How does a protein hold on to a surface where oily side chains lie among amides and a charged arginine? Burying hydrocarbon is favorable, but polar groups covered along the way lose their water and need new partners. This is the problem that a site on crocodilian phospholipase A2 poses for a nanobody. All structures and binding effects here are computed predictions, not measurements.

The target sequence: MRNLHIFALLGACSLLEVNGSVLEYQKMIKQVTGKGAILSYYGYGCYCGSKGKGEPKDATDWCCHIHNCCYKRLKESNCHGNTKRYDYAYKNGNIICALGSWCEEQVCACDRNAVFCLEKNLDTYNSRFVRYRDSKCTGSTPECYRGCLSPCQSFNRAFN

The starting nanobody: QVQLAETGGGLVQPGGARTLSCAASESISSIELMGWYRQAPGKPRELVAEITNGGGTRYGDSLKGRFTISRDNAANTVNLQMNNLAPEDTALYYCNALVLRAGKLREYWGQGTQVTVSS

Here is the predicted structure of the unmutated complex.
Amino acid sequence: MRNLHIFALLGACSLLEVNGSVLEYQKMIKQVTGKGAILSYYGYGCYCGSKGKGEPKDATDWCCHIHNCCYKRLKESNCHGNTKRYDYAYKNGNIICALGSWCEEQVCACDRNAVFCLEKNLDTYNSRFVRYRDSKCTGSTPECYRGCLSPCQSFNRAFN
Amino acid sequence: QVQLAETGGGLVQPGGARTLSCAASESISSIELMGWYRQAPGKPRELVAEITNGGGTRYGDSLKGRFTISRDNAANTVNLQMNNLAPEDTALYYCNALVLRAGKLREYWGQGTQVTVSS
């Protein structure tokens, strides 16, 4: 009786920990790509880890551009991806977004699409683009619709 | 605002060793990434080493395994052990941190500590 009550209280406290919104994306990146988000992707190329400009450096950088566009689209509907928490499960190589508010589900979808884009392009990942200087980001900045992975089947852009 | 304080700089003989320490005003276990950069006169600032709160590390290309970064949670410092120092290691060494605040990673810098390698 005493041990059961103590056990239940301790277990409940442990199960209620929830971390900030960007931590879900960081965890998802590690789960799907095997690479740490901070060491491998922060400041990668011209679009990973901050708003960017110029021609994306490679397919990995394109994934980040498309992800930035995804968040920009949600922001137009007052949905702030960098601070919105959501739940998901990682099972058998898949990301399953939990049911929730429209914004929670959309941010999860943006992040899910980005991490699978990153995974798909691991074969051309270039560690020399990590912490890439903004001043080296030149050329034309692609429009968001042209960088979309989902509705325009990013294969056409990556293939070309 | 996170404050970073470097210690351990100074004059070192060639072939010598030195440990730099960076103390943070917040618990380092809550800081996403801490590390060291250096800047020699007339040169751009370059990565020396960095370590995540989970222990993952990355080193600058030019260091040839001579430097080791570590976390000391008891002292609340991130330390850089530098071995076999040479004149090309003479630089101002800066502590750097990435801290998650309001859904963004924010970057903080220390004031720097001078390491001078001479005979």
């Amino acid at each position: 009786m005493r041990n059961l009550h103590i056990f239940a209280l301790l277990g409940a406290c442990s199960l209620l920990e929830v971390n900030g919104s960007v931590l879900e994306y960081q965890k998802m990146i590690k789960q799907v790509t095997g690479k740490g988000a901070i060491l491998s992707y922060y400041g990668y190329g011209c679009y990973c880890g901050s708003k960017g400009k110029g021609e994306p450096k490679d397919a990995t950088d394109w994934c980040c551009h498309i992800h930035n566009c995804c968040y920009k689209r949600l922001k137009e509907s007052n949905c702030h991806g960098n601070t919105k928490r959501y739940d998901y499960a990682y099972k058998n190589g898949n990301i399953i977004c939990a049911l929730g508010s429209w914004c929670e589900e959309q941010v999860c979808a943006c992040d899910r699409n980005a991490v699978f884009c990153l995974e798909k392009n691991l074969d051309t990942y270039n560690s020399r683009f990590v912490r890439y200087r903004d001043s080296k980001c030149t050329g034309s900045t692609p429009e968001c619709y042209r960088g979309c992975l989902s509705p325009c089947q990013s294969f056409n852009r990556a293939f070309n | 605002q996170v404050q970073l304080a470097e210690t351990g700089g100074g004059l070192v003989q060639p072939g010598g060793a030195r440990t730099l320490s960076c103390a943070a005003s917040e618990s380092i276990s809550s800081i996403e990434l801490m590390g060291w950069y250096r800047q020699a006169p007339g040169k751009p600032r370059e990565l020396v080493a960095e370590i995540t709160n989970g222990g993952g590390t990355r080193y600058g290309d030019s260091l040839k395994g001579r430097f080791t970064i570590s976390r000391d949670n008891a002292a609340n410092t991130v330390n850089l052990q530098m071995n076999n120092l040479a004149p090309e290691d003479t630089a101002l060494y800066y502590c750097n941190a990435l801290v998650l605040r309001a859904g963004k990673l924010r970057e903080y810098w220390g004031q720097g500590t001078q390491v001078t390698v001479s005979s």

Numbering runs sequentially along each chain, with no antibody scheme. Each trial makes substitutions in the parent sequence, the best nanobody so far, within its binding loops CDR1, CDR2 and CDR3. The starting nanobody has no reliably predicted position on the target.

Q: Could tryptophan in place of Glu50, methionine in place of Thr52 and threonine in place of Gly103 cost the binder some of its grip?

A: Yes, the predicted grip loosens. With or without these CDR2 and CDR3 substitutions, the pose is too uncertain for contacts to explain why.

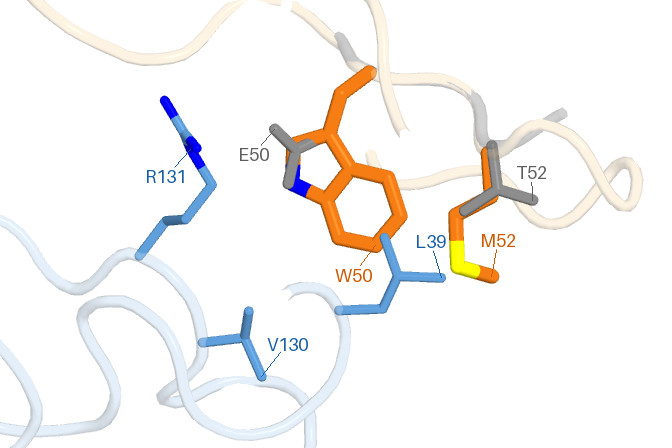
Tryptophan in place of Glu50 and methionine in place of Thr52 (old side chains gray, new orange), with the parent laid onto the new pose and target Leu39, Val130 and Arg131 in blue. These views use one predicted model apiece and draw its polar contacts as dashes; only those that persist from model to model count as bonds in the text.

Q: Should asparagine in place of Arg58 be avoided?

A: Yes, computed binding drops. CDR2 loses a long, positive side chain, but neither version settles on the target clearly enough to suggest a reason.

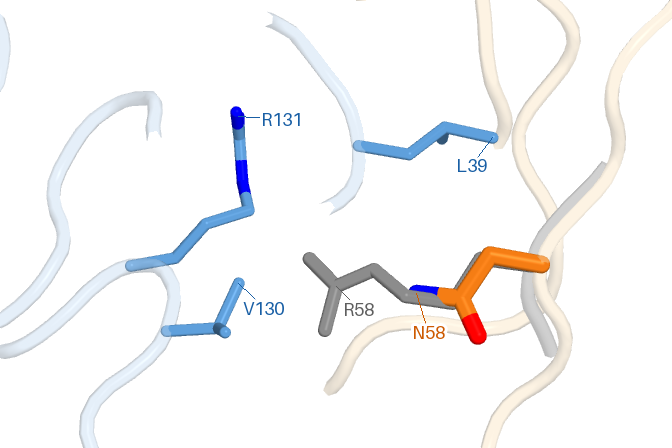
Asparagine in place of Arg58, with target Leu39, Val130 and Arg131.

Q: How does the binder fare with threonine in place of Leu33, isoleucine in place of Thr57 and methionine in place of Leu105?

A: It is predicted to fare worse than the parent sequence. All three loops change at once, with no trustworthy contacts to interpret.

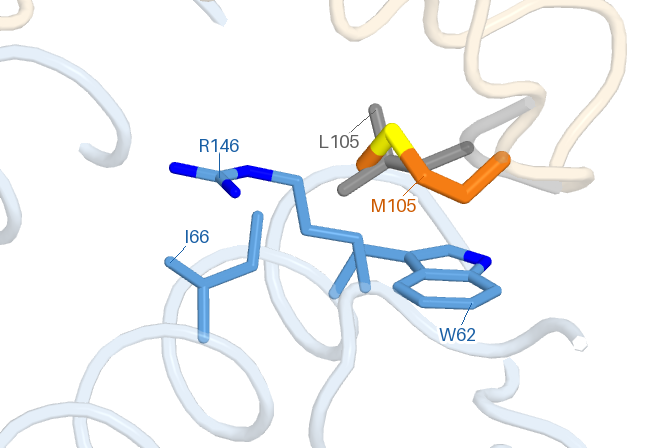
Methionine in place of Leu105, the parent laid onto the new pose, with target Trp62, Ile66 and Arg146.

Q: Does tryptophan in place of Glu32 make a better or a worse binder?

A: A worse one, by prediction. Trading this CDR1 acid for a large aromatic ring leaves the pose unresolved, and the start remains the parent sequence.

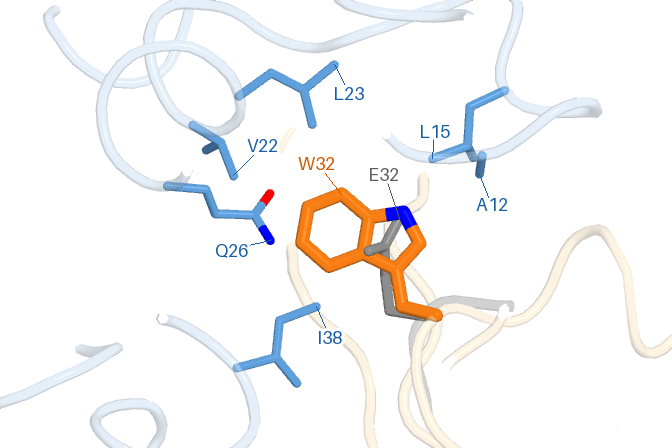
Tryptophan in place of Glu32, with target Val22, Leu23, Gln26 and Ile38.

Q: Could glutamine in place of Glu32 weaken the binder's hold?

A: No, the modelled hold tightens. A credible pose appears, in which Gln32 hydrogen-bonds to target Gln26. Glutamine keeps glutamate's length, sheds its charge and can donate hydrogen bonds as well as accept them. Since tryptophan also removes the charge, the amide's size and bonding probably matter. Gln32 is carried forward.

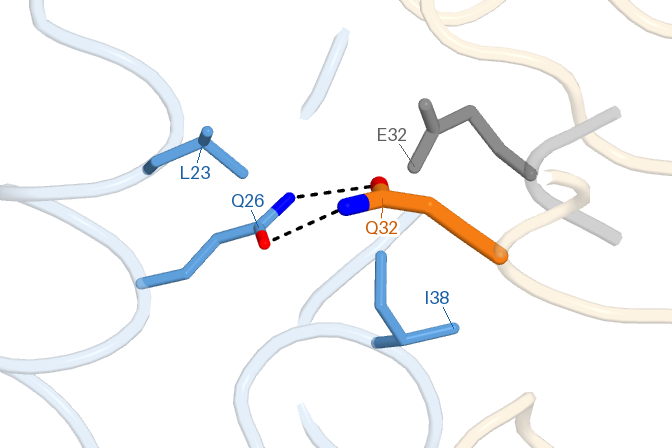
Glutamine in place of Glu32, with target Leu23, Gln26 and Ile38.

Q: Should we avoid serine in place of Asn96 together with valine in place of both Ala102 and Lys104?

A: No, this CDR3 set boosts predicted binding. Ala102 only grazes target Val18, Asn19 and Thr83, whereas Val102 rests against that valine and forms a backbone hydrogen bond with the asparagine. Ser96 loses a faint contact with target Arg131, and position 104 still just brushes target Asn82. The added hydrocarbon at 102 may help, though its effect is not isolated. All three join the parent sequence.

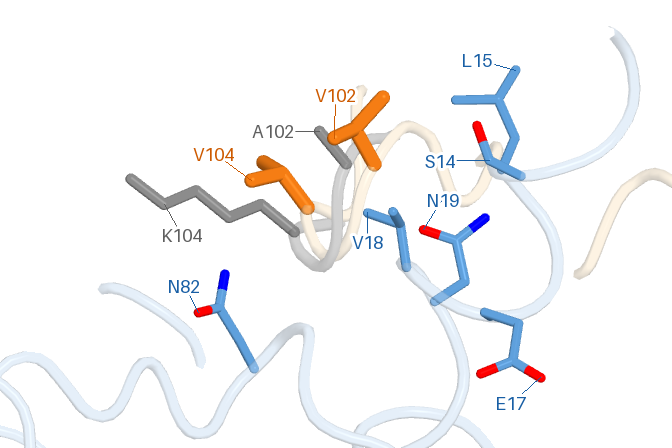
Valine in place of Ala102 and Lys104, with target Val18, Asn19 and Asn82.

Q: How does a variant with isoleucine in place of both Leu33 and Leu98, plus serine in place of Gly56, compare with the parent sequence?

A: It fares far worse in the prediction and can no longer be placed reliably. In the parent, both leucines lean on target Ile38, and Leu98 also meets target Tyr42, while Gly56 skims target Leu39. Isoleucine branches closer to the backbone than leucine, so it may fit poorly despite being similarly oily.

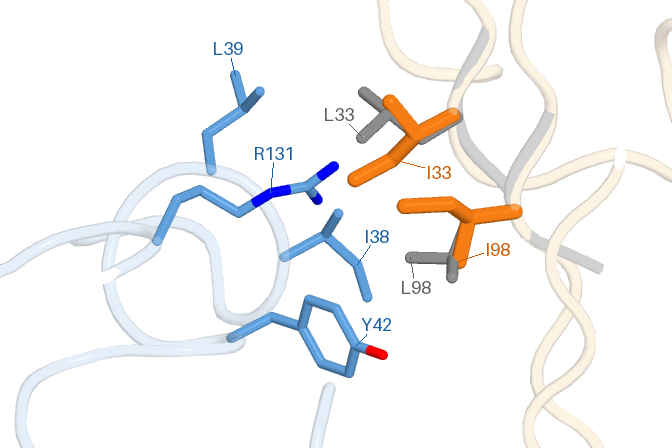
Isoleucine in place of Leu33 and Leu98, overlaid on the parent's pose, with target Ile38, Leu39 and Tyr42.

Q: Is the binder better or worse with methionine in place of Ile31, isoleucine in place of Thr52 and asparagine in place of Glu107?

A: Better, as computed. In CDR2, Thr52 touches target Leu39 alone, while Ile52 also covers target Ile38, against which binder Gln32 now settles too. Position 31 makes no lasting contact either way, and Asn107 gives up a salt bridge to target Arg131. Wider nonpolar packing plausibly outweighs that loss. All three substitutions are kept.

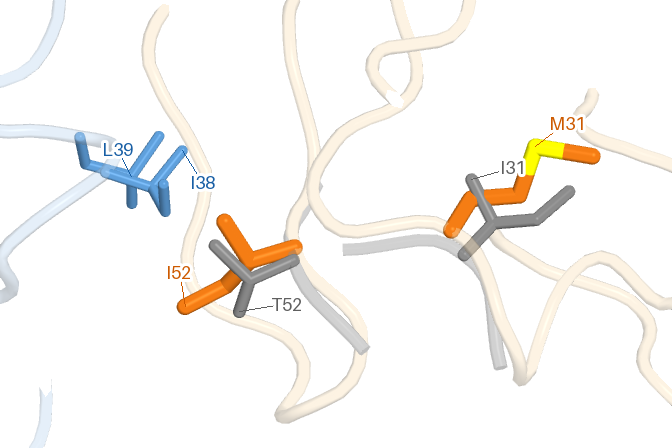
Isoleucine in place of Thr52 and methionine in place of Ile31, with target Ile38 and Leu39.

Q: Could tyrosine in place of Leu105 cost the binder some grip?

A: No, the grip is predicted to tighten. This CDR3 leucine lies against target Tyr42 only. Tyrosine keeps that contact, reaches target Val22 and Ile38, and hydrogen-bonds to target Gln26. A broad ring tipped with a hydroxyl seems well suited to an oily patch with a polar edge. Tyr105 enters the parent sequence.

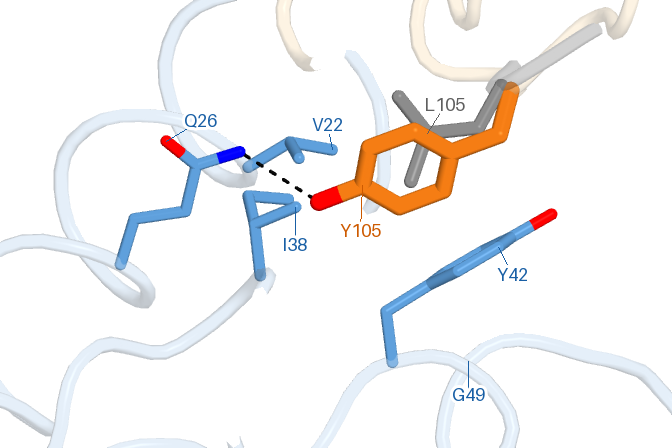
Tyrosine in place of Leu105, with target Val22, Gln26, Ile38 and Tyr42.

Q: Should asparagine in place of Gln32, arginine in place of Gly56 and lysine in place of Arg58 be avoided?

A: As a set, yes: predicted binding drops steeply, leaving no dependable pose. The shorter Asn32 may fall short of target Gln26, and Arg56 may crowd target Leu39. Lys58 could lose arginine's packing on target Val130 while keeping a positive charge near target Arg131.

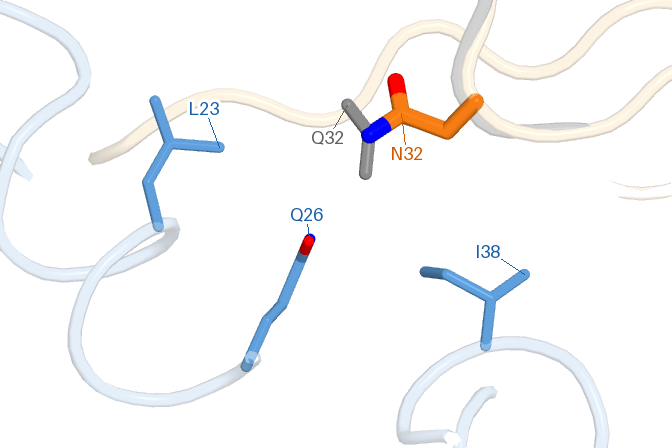
Asparagine in place of Gln32, overlaid on the parent's pose, with target Leu23, Gln26 and Ile38.

Q: How does the nanobody fare with methionine in place of Arg58, aspartate in place of Leu100 and asparagine in place of Val102?

A: Its modelled binding is far worse, and its position becomes uncertain. In the parent, Leu100 nestles against target Asn19, Val22 and Leu23, and Val102 against target Val18. Burying a charge and an amide there is probably costly, whatever is gained by removing Arg58's charge from beside target Arg131.

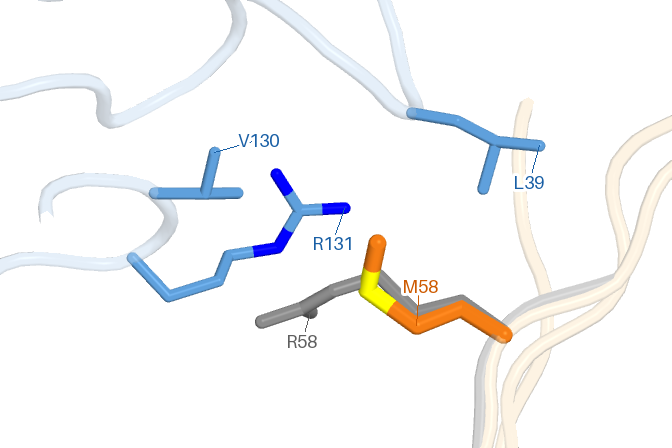
Methionine in place of Arg58, overlaid on the parent's pose, with target Leu39, Val130 and Arg131.

Q: Does asparagine in place of Tyr105 give a better or a worse binder?

A: A far worse one is predicted, with no convincing pose. Asparagine can hydrogen-bond, but is likely too short and polar to span target Val22, Ile38 and Tyr42 and reach target Gln26.

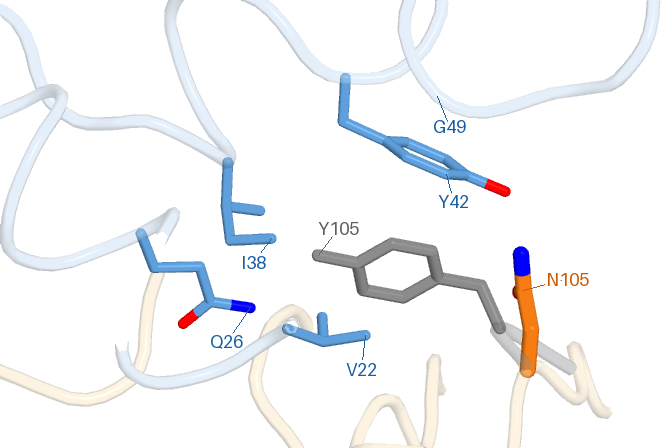
Asparagine in place of Tyr105, overlaid on the parent's pose, with target Val22, Gln26, Ile38 and Tyr42.

Q: Could glutamine in place of Arg58, threonine in place of Gly103 and valine in place of Tyr105 loosen the grip?

A: Yes, the computed grip loosens greatly, and the pose is in doubt. Gly103 makes backbone hydrogen bonds to target Asn19 and Asn82, which a branched side chain might disturb. Valine lacks tyrosine's reach, and Arg58's contact with target Val130 is also at risk, so the blame cannot be apportioned.

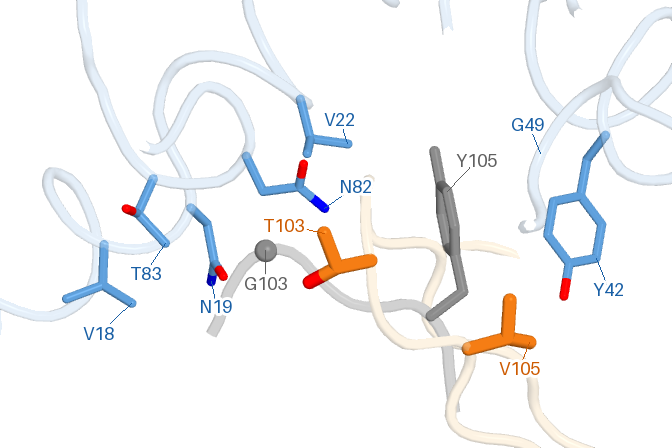
Valine in place of Tyr105 and threonine in place of Gly103, overlaid on the parent's pose, with target Asn19, Val22, Tyr42 and Asn82.

Q: Should we steer clear of isoleucine in place of Leu33, proline in place of Ile52 and methionine in place of Tyr105?

A: Yes, together they sharply reduce expected binding, and no clear pose emerges. All three parent residues touch target Ile38, so that cluster may come apart. Proline could also distort the CDR2 backbone, and methionine has no hydroxyl for target Gln26.

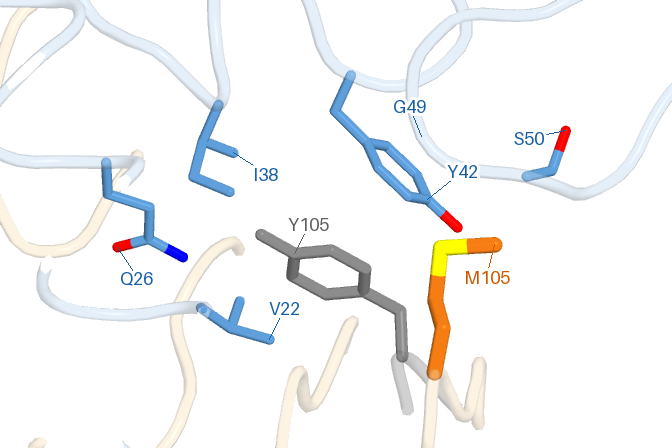
Methionine in place of Tyr105, overlaid on the parent's pose, with target Val22, Gln26, Ile38 and Tyr42.

Q: How does a variant fare with lysine in place of Glu50, phenylalanine in place of Leu98 and tryptophan in place of Val102?

A: Far worse than the parent sequence, by prediction, and without a secure placement. Glu50 in CDR2 forms a salt bridge with target Arg131, which lysine would tend to repel. The aromatics may also be too bulky where Leu98 meets target Ile38 and Tyr42 and Val102 meets target Val18.

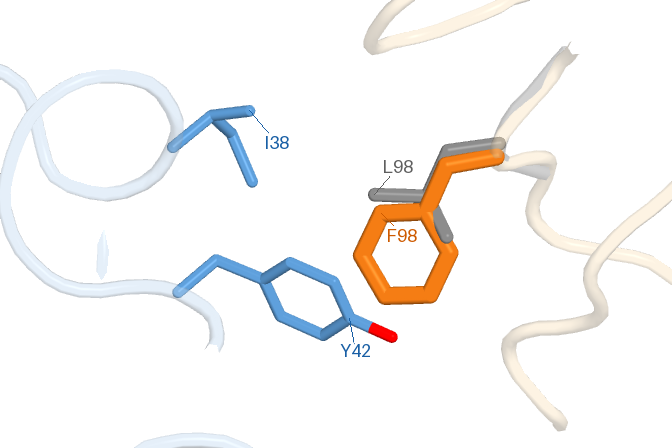
Phenylalanine in place of Leu98, overlaid on the parent's pose, with target Ile38 and Tyr42.

Q: Does leucine in place of Gly103 turn this into a better or a worse binder?

A: A far worse binder, as modelled, with no settled pose. Glycine allows close approach and unusual backbone angles, and the hydrogen bonds to target Asn19 and Asn82 probably depend on one or both.

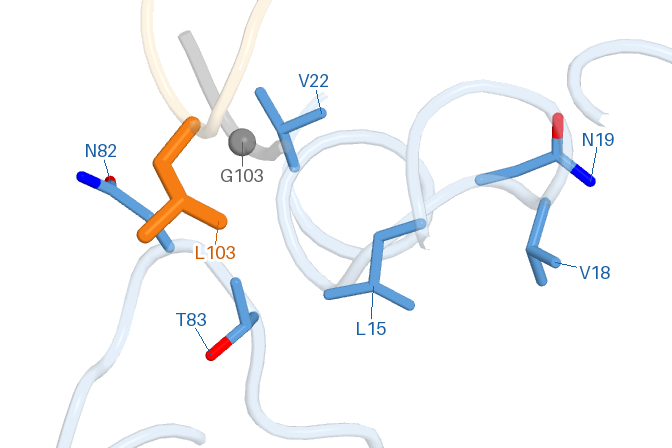
Leucine in place of Gly103, with target Val18, Asn19, Asn82 and Thr83.

Q: Could serine in place of Leu98 cost the nanobody some of its hold?

A: Yes, the predicted hold weakens greatly. The nanobody takes a different pose, with Ser98 merely grazing target Ile96. Leucine's packing against target Ile38 and Tyr42 appears to be an anchor that a small polar side chain cannot supply.

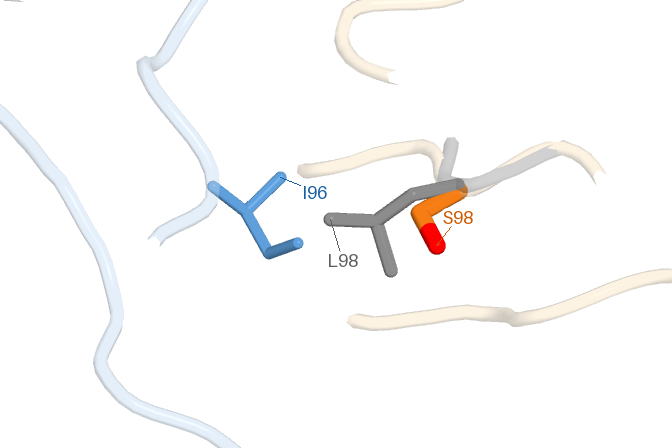
Serine in place of Leu98, the parent laid onto the new pose, with target Ile96.

Q: Should lysine in place of Leu33, serine in place of Gly56 and tyrosine in place of Val102 be avoided?

A: Yes, computed binding falls heavily, and the variant cannot be positioned with confidence. Lysine would bring charge to target Ile38, while serine and tyrosine might crowd target Leu39 and Val18, respectively. Any of these could contribute.

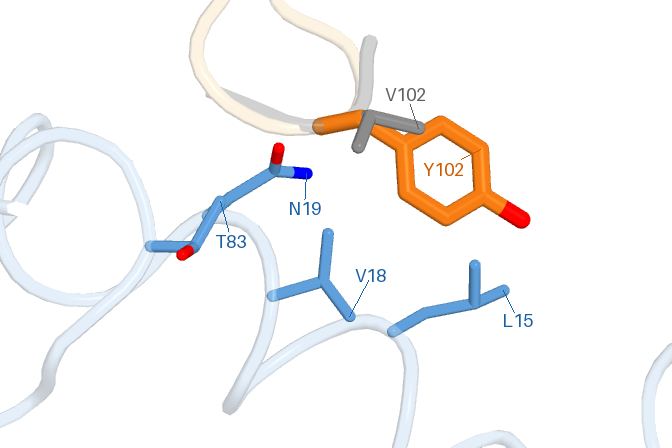
Tyrosine in place of Val102, overlaid on the parent's pose, with target Leu15, Val18, Asn19 and Thr83.

The best design overall carries Met31, Gln32, Ile52, Ser96, Val102, Val104, Tyr105 and Asn107. It is predicted to bind far better than the start, although confidence in its interface is only moderate.

Its sequence: QVQLAETGGGLVQPGGARTLSCAASESISSMQLMGWYRQAPGKPRELVAEIINGGGTRYGDSLKGRFTISRDNAANTVNLQMNNLAPEDTALYYCSALVLRVGVYRNYWGQGTQVTVSS

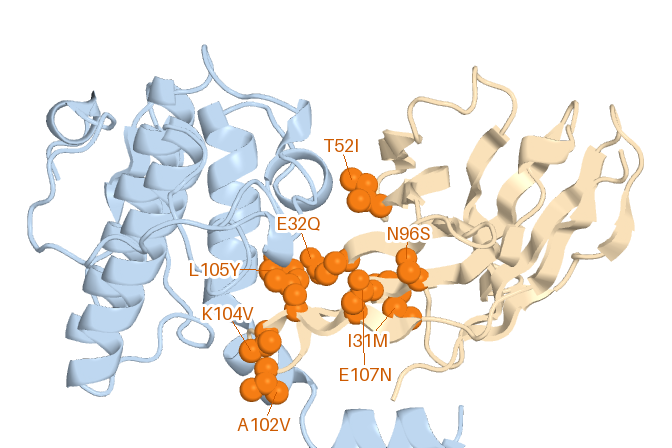
The whole final complex, target pale blue and binder pale orange, with side chains that differ from the start as orange spheres.

What, then, does this target want? The predictions favor well-fitted hydrocarbon over its helices: binder Leu33, Ile52 and Leu98 around target Ile38, Leu100 against target Val22 and Leu23, and Val102 on target Val18. They also favor partners for its polar groups. Binder Gln32 and Tyr105 both hydrogen-bond to target Gln26, with the tyrosine ring linking the oily patches. The backbone of binder Gly103 engages target Asn19 and Asn82, and binder Glu50 pairs with target Arg131. Binder Arg58 rests on target Val130, and despite the like charge nearby, no variant replacing it improves.

Single substitutions give the firmest support to glutamine at 32, leucine at 98, glycine at 103 and tyrosine at 105. They argue against small polar residues at 98 or 105 and bulk at 32 or 103. More tentatively, the combined substitutions suggest avoiding charge at 33 or 100, a positive residue at 50, large rings at 98 or 102, and even isoleucine at 33 and 98.